Side-chain replacements in a nanobody against a Mycobacteriaceae ABM domain-containing protein

Target, the ABM domain-containing protein: MTVTVILELRFKPDEVAAGRELMGRALQDTRAFDGNVRTDVLVDEDDEAHWLVYEIWETVEHDQAYRAFRAGEGKLTQLPPLLAAPPVKTRYVTSDI

Starting nanobody (VHH): EVQLVESGGGLVQPGGSLRLSCAASGFTLSRYDNSWVRQAPGKGLEWIGEIDRYGTQIYNPSLKSLVTISRDNSKNTLYLQMNSLRAEDTATYYCTASLGGGFYLDPTFGYWGQGTTVTVSS

Here is the predicted structure of the unmutated complex.
């Protein structure tokens, strides 16, 4: 069963360009990761520093393997300094309605 | 006040087992992703694994067979069971609570405890 993950990112206003560059590279790995169905970056029309990274994974296990990658070999050490607030990651299941 | 307090560290012989506890106060632990992280002397932070707010355990693949993470919501407490301990498992062990999971292994995000030290030595 597919799962949807939404990662909310809030960048410091003067770091948005750096965030675009970093996340552009990082999400290449995400989109190539086993089980990634799609990954889109949604930018708040009222706040260019406020993003949702919208991810669909084939299974919870695929998402888990990706998270383990980002906790280790794929860690984004350059991302935290660019953020104005802690990231928030929420997992959803798709409704059949 | 928000606190995470680790306990259960100490000296253990190689091959031994140890259970660490992390008691949370001032917030509900199960509303967060709860991780164990360790730091060996002179090394960087190493993520051990987590139990997320959905109840799913995720482990560092290199440690998966040696550790078990659990959470007792009635006691607002996170646990780390470690087995077959080796000298390289000597480290300070931290518990964390965040909404970003292990993705943002950084002390500036989420709540972190002060750590408990485990020494594995003959």

The site combines a target strand (V88 to R91), a helix carrying Q64, R67, A68 and A71, and a largely nonpolar stretch from L79 to P87. The nanobody begins with CDR2 against the helix and strand, and CDR3 reaching across the nonpolar stretch. Numbering is sequential along each chain.

All structures and outcomes here are computed rather than measured, with each effect resting on how a structure prediction model scores the interface. Each mutant is made from and compared with the reference, the best design so far.

1. Q: What does Y54->E in CDR2 do? A: The mutant is predicted to bind far worse. In the starting design, Y54 lies against target R91 and hydrogen-bonds to its backbone. Glutamate might seem a natural partner for arginine, but the nanobody can no longer be placed reliably. This suggests that a negative charge here cannot stand in for the tyrosine's broad ring and reach.

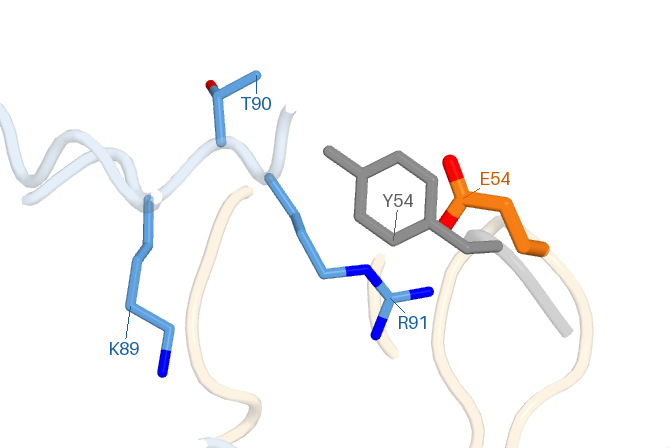
Y54->E is laid onto the earlier design's pose, with the old side chain gray, the new one orange and target K89, T90 and R91 blue. Throughout, dashed lines are the polar contacts of just the one model drawn; only those that persist from model to model count as bonds in the text.

2. Q: How do R53->E in CDR2 and L99->Y in CDR3 fare together? A: They make a far poorer predicted binder. Both original residues hold the target strand: R53 hydrogen-bonds to T90 and the K89 backbone, while L99 rests on V88 and pairs backbone to backbone with K89. The mutant has no dependable modelled position, and the charge reversal cannot be separated from the added bulk.

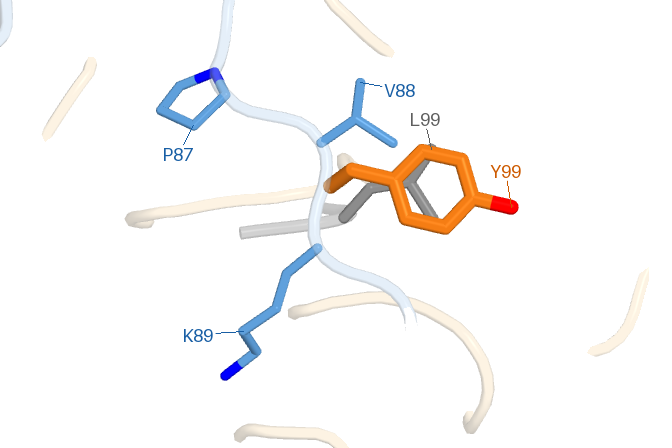
L99->Y is shown with target P87, V88 and K89.

3. Q: What follows from L105->K in CDR3? A: Binding is expected to be much weaker. L105 only grazes target A71 and K75, yet with lysine the arrangement of the complex becomes uncertain. One possible reason is repulsion between the new positive charge and target K75.

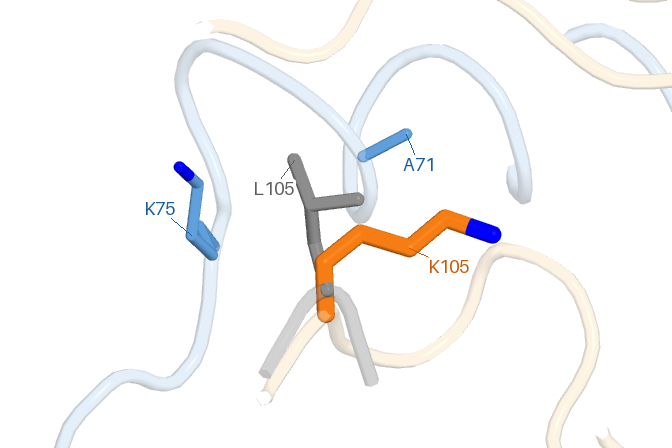
L105->K appears beside target A71 and K75.

4. Q: What is the effect of I58->T in CDR2? A: This mutant is a better predicted binder and becomes the reference. Isoleucine sits against target Q64 and R67, whereas threonine stays against Q64 and adds a hydrogen bond to it. Nanobody Q57 also gains a backbone hydrogen bond to Q64, although nanobody D52 loses its salt bridge with R67. A small hydroxyl side chain seems to suit this polar part of the helix.

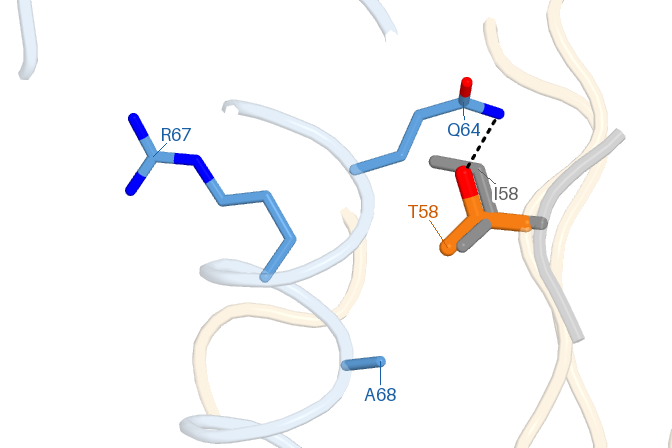
I58->T is shown with target Q64, R67 and A68.

5. Q: What happens with L99->G and Y104->F, both in CDR3? A: The pair is far inferior by the score. Glycine removes the side chain that covers target V88 and loosens the backbone, while phenylalanine removes the hydroxyl from a ring lying against target P80 and P87. No trustworthy structure of the complex emerges, and either replacement could be responsible.

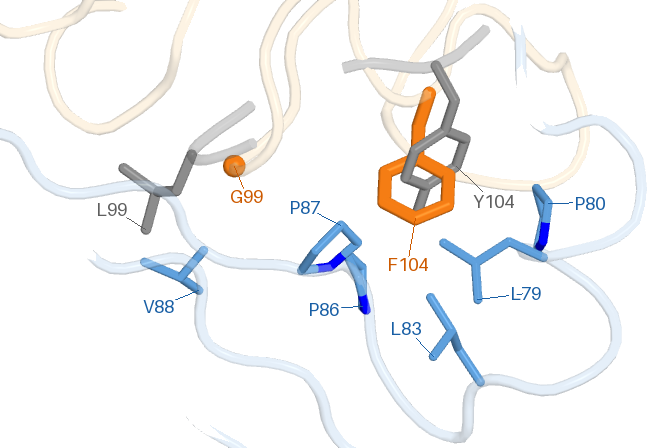
Y104->F and L99->G are drawn among target L79, P80, L83, P86, P87 and V88.

6. Q: How does G102->R in CDR3 turn out? A: The mutant is predicted to bind much more weakly. G102 makes only light contact with target R67, R70 and A71, and the arginine version finds no reliable placement. A long, positive side chain may be both crowded and repelled beside those arginines, or the loop may need glycine's flexibility.

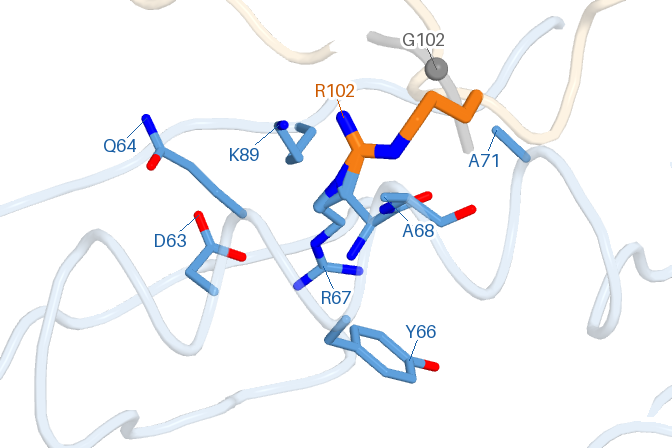
G102->R is shown with nearby target residues including Q64, Y66, R67 and A71.

7. Q: What does L105->V do in CDR3? A: Predicted binding is about the same, so the reference keeps leucine. Valine still brushes target K75 but no longer reaches A71, and nanobody Y104 loses its contact with target P80. Taken with the lysine mutant, this suggests that the position accepts a smaller nonpolar residue more readily than a positive one.

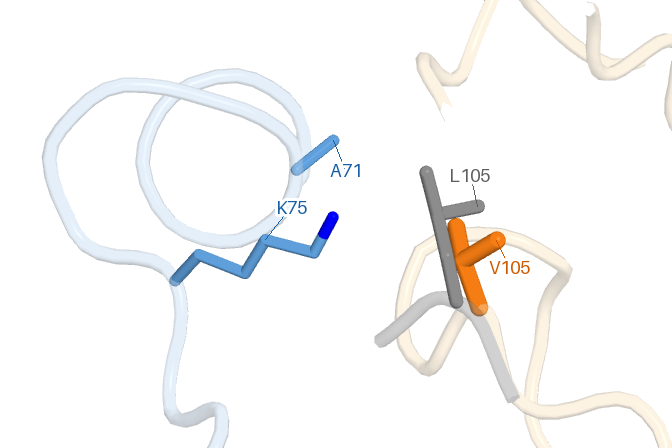
L105->V appears next to target A71 and K75.

8. Q: What comes of L99->I in CDR3? A: It gives a far poorer predicted binder. Isoleucine keeps both the contact with target V88 and the backbone hydrogen bond with K89, so the contacts do not explain the loss. The two side chains are equal in size and differ in where they branch, a reminder that a conservative replacement need not be neutral.

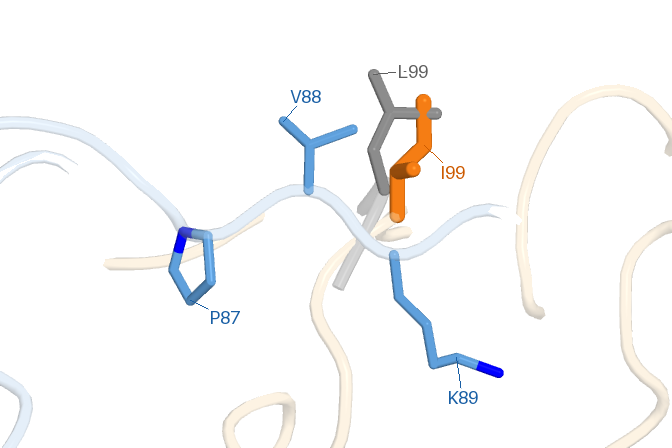
L99->I is shown with target P87, V88 and K89.

9. Q: How do T58->M in CDR2 and L99->E in CDR3 compare with the reference? A: Together they are predicted to bind worse. Methionine lies against target Q64 and R67 but lacks threonine's hydrogen bond, while glutamate preserves leucine's contacts with target V88 and K89. Elsewhere, nanobody F103 picks up target A71 and nanobody F109 loses target A85. The missing hydrogen bond or the charge beside nonpolar V88 could each contribute.

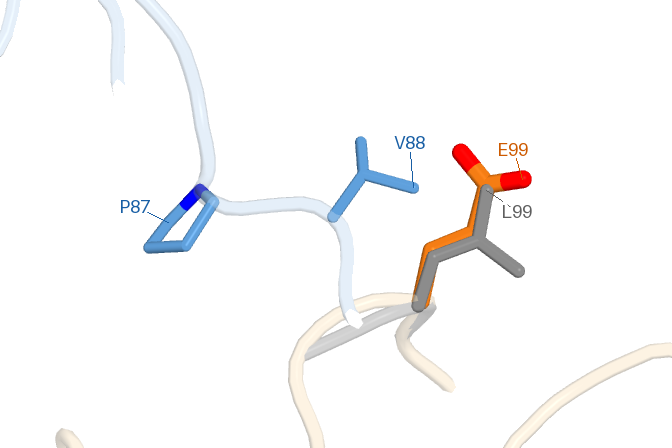
L99->E is drawn beside target P87 and V88.

10. Q: What results from D52->H in CDR2 with G100->D in CDR3? A: The mutant is expected to be a much weaker binder. Histidine removes the negative charge that pairs with target R91, and aspartate adds one where glycine just skims target P87 and K89. The modelled complex is too uncertain to show new contacts, and neither replacement can be singled out.

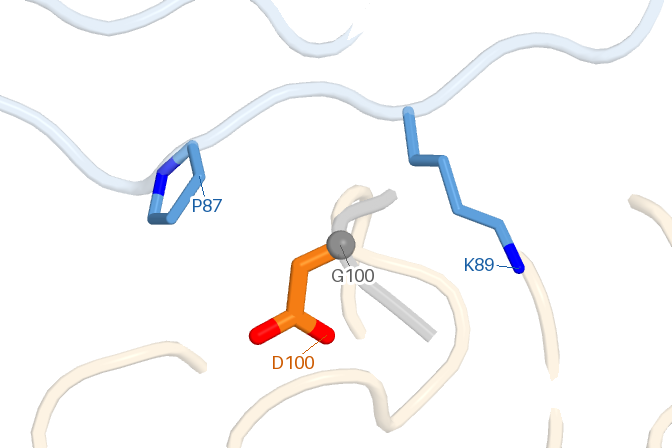
G100->D is shown with target P87 and K89.

11. Q: What about G100->F in CDR3? A: It is predicted to bind more tightly, and F100 joins T58 in the reference. Where glycine scarcely meets target P87 and K89, phenylalanine settles against P86 and P87. Aromatic rings often stack well on prolines, so the gain plausibly comes from covering this nonpolar surface.

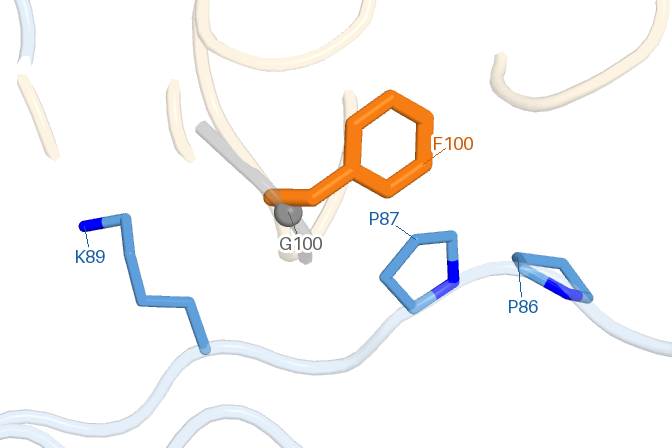
G100->F is shown with target P86, P87 and K89.

12. Q: How does L99->N in CDR3 fare? A: By the score, the mutant is inferior. Asparagine retains the contact with target V88 and the backbone bond to K89, and nanobody D33 even gains a salt bridge with K89, so the contacts offer no clear reason. Since isoleucine also loses, and by more against its own reference, leucine's particular shape may matter beyond its nonpolar character.

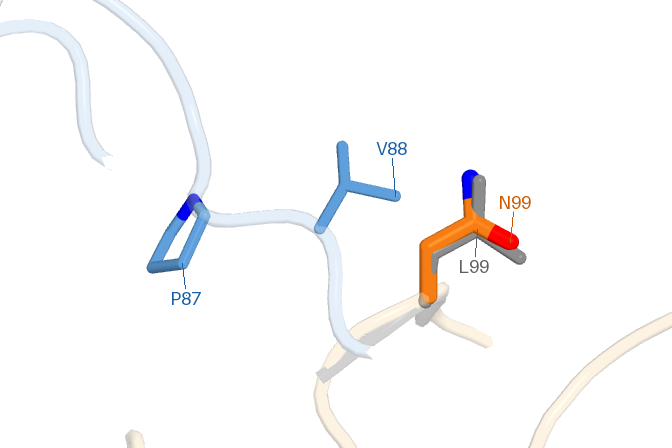
L99->N appears beside target P87 and V88.

13. Q: What happens when T56->D in CDR2 accompanies Y104->V in CDR3? A: The result is a far better predicted binder, and both replacements enter the reference. T56 touches target Q64 and hydrogen-bonds to R91, whereas aspartate forms a salt bridge with R91. Y104 by now rests only on target P80, while valine meets both P80 and P87; nanobody F109 loses target L83. Charge pairing and a snugger fit among the prolines may both help, but their shares are unknown.

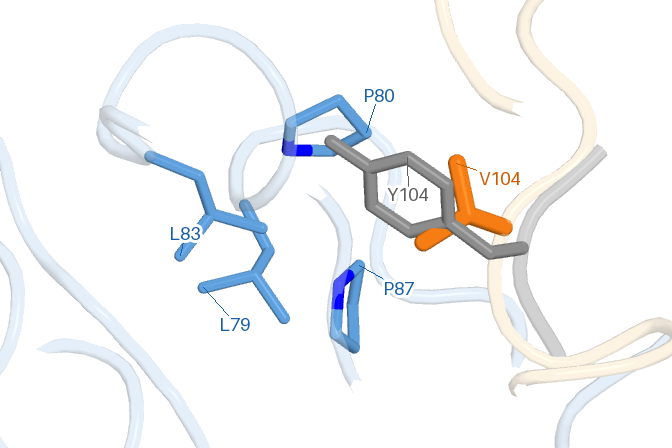
Y104->V is drawn among target L79, P80, L83 and P87.

14. Q: What is the outcome of R53->H in CDR2 with L99->Y in CDR3? A: Predicted binding is far worse. The shorter histidine loses arginine's hydrogen bonds to target K89 and T90 and makes no lasting contact of its own. Tyrosine keeps leucine's contacts with target V88 and K89, and nanobody D33 gains a salt bridge with K89. The lost bonds are a plausible cause, though tyrosine's bulk may also count.

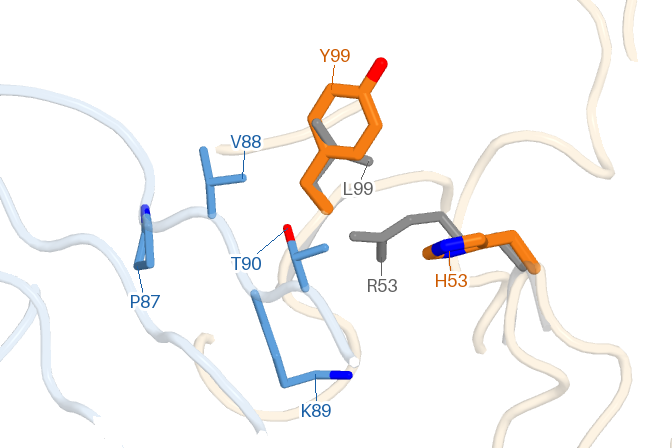
L99->Y and R53->H are shown with target P87, V88, K89 and T90.

15. Q: What do R53->K in CDR2 and F109->K in CDR3 do together? A: This mutant is far inferior by the score, and its position on the target is unresolved. Lysine at 53 keeps the charge but lacks arginine's branched hydrogen-bonding group. At 109 it puts a charge where phenylalanine covers target P80, A85 and P86. Either change could account for the loss.

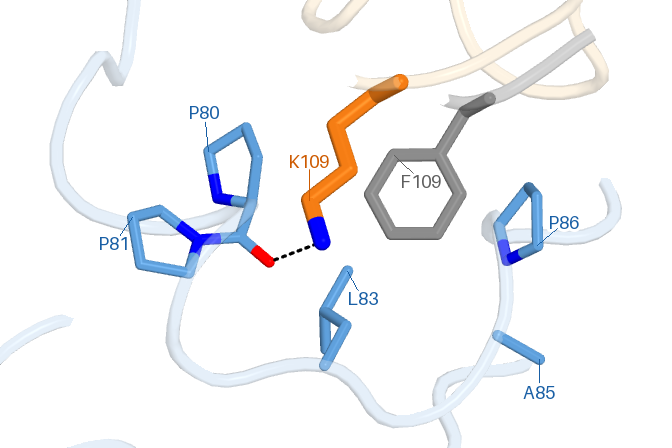
F109->K appears with target P80, P81, L83, A85 and P86.

16. Q: How do D56->S in CDR2 and F100->G in CDR3 turn out? A: A much weaker binder is expected. Serine gives up the salt bridge and only brushes target V60, Q64 and R91, while glycine gives up the ring's contacts with target P86 and P87. Nanobody F103 also loses P87, although F109 regains target L83. The result fits a role for both D56 and F100 without separating them.

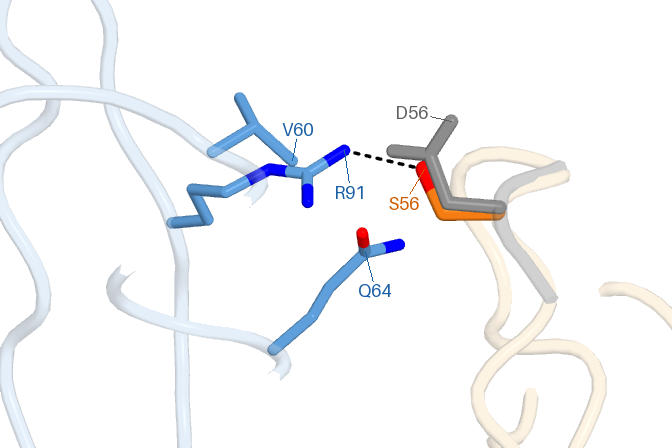
D56->S is shown with target V60, Q64 and R91.

The best design overall is mutant 13, which carries T56->D, I58->T, G100->F and Y104->V. It is predicted to bind far better than the start, and its interface is modelled with confidence.

Its sequence is: EVQLVESGGGLVQPGGSLRLSCAASGFTLSRYDNSWVRQAPGKGLEWIGEIDRYGDQTYNPSLKSLVTISRDNSKNTLYLQMNSLRAEDTATYYCTASLFGGFVLDPTFGYWGQGTTVTVSS

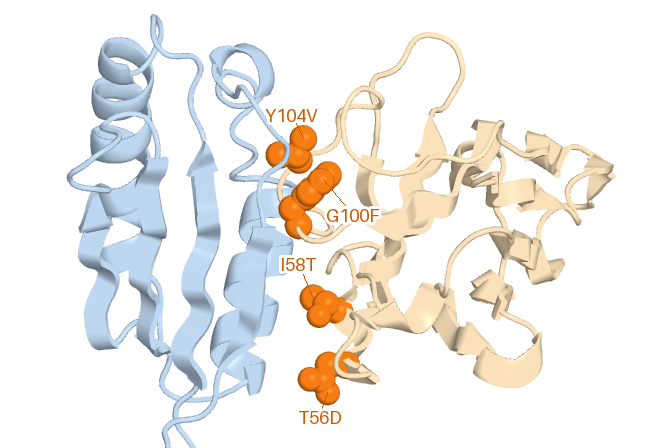
The whole final complex is shown with the target pale blue, the nanobody pale orange and the side chains that differ from the start as orange spheres.

Along the target's strand and helix, the predictions favor closely matched partners. Nanobody R53 hydrogen-bonds to target K89 and T90, while the aromatic Y54 and acidic D56 engage target R91. A small hydroxyl residue at nanobody position 58 suits target Q64, and framework W47 covers target A68 and A71. At nanobody position 99, against target V88 and K89, leucine is preferred, with every mutant that replaces it scoring lower.

Over the target's prolines, P80, P86 and P87, the predictions favor mostly nonpolar CDR3 side chains: aromatic rings at 100 and 109, and a compact valine at 104, whose benefit is seen only together with D56. Nanobody F103 extends this cover to target L7, R70, L76 and L79.

The predictions argue against glutamate at nanobody position 54, arginine at 102, lysine at 105, and even isoleucine at 99. Replacing R53 or D52, or putting a charge at 100 or 109, also looks risky, although that evidence comes only from paired replacements.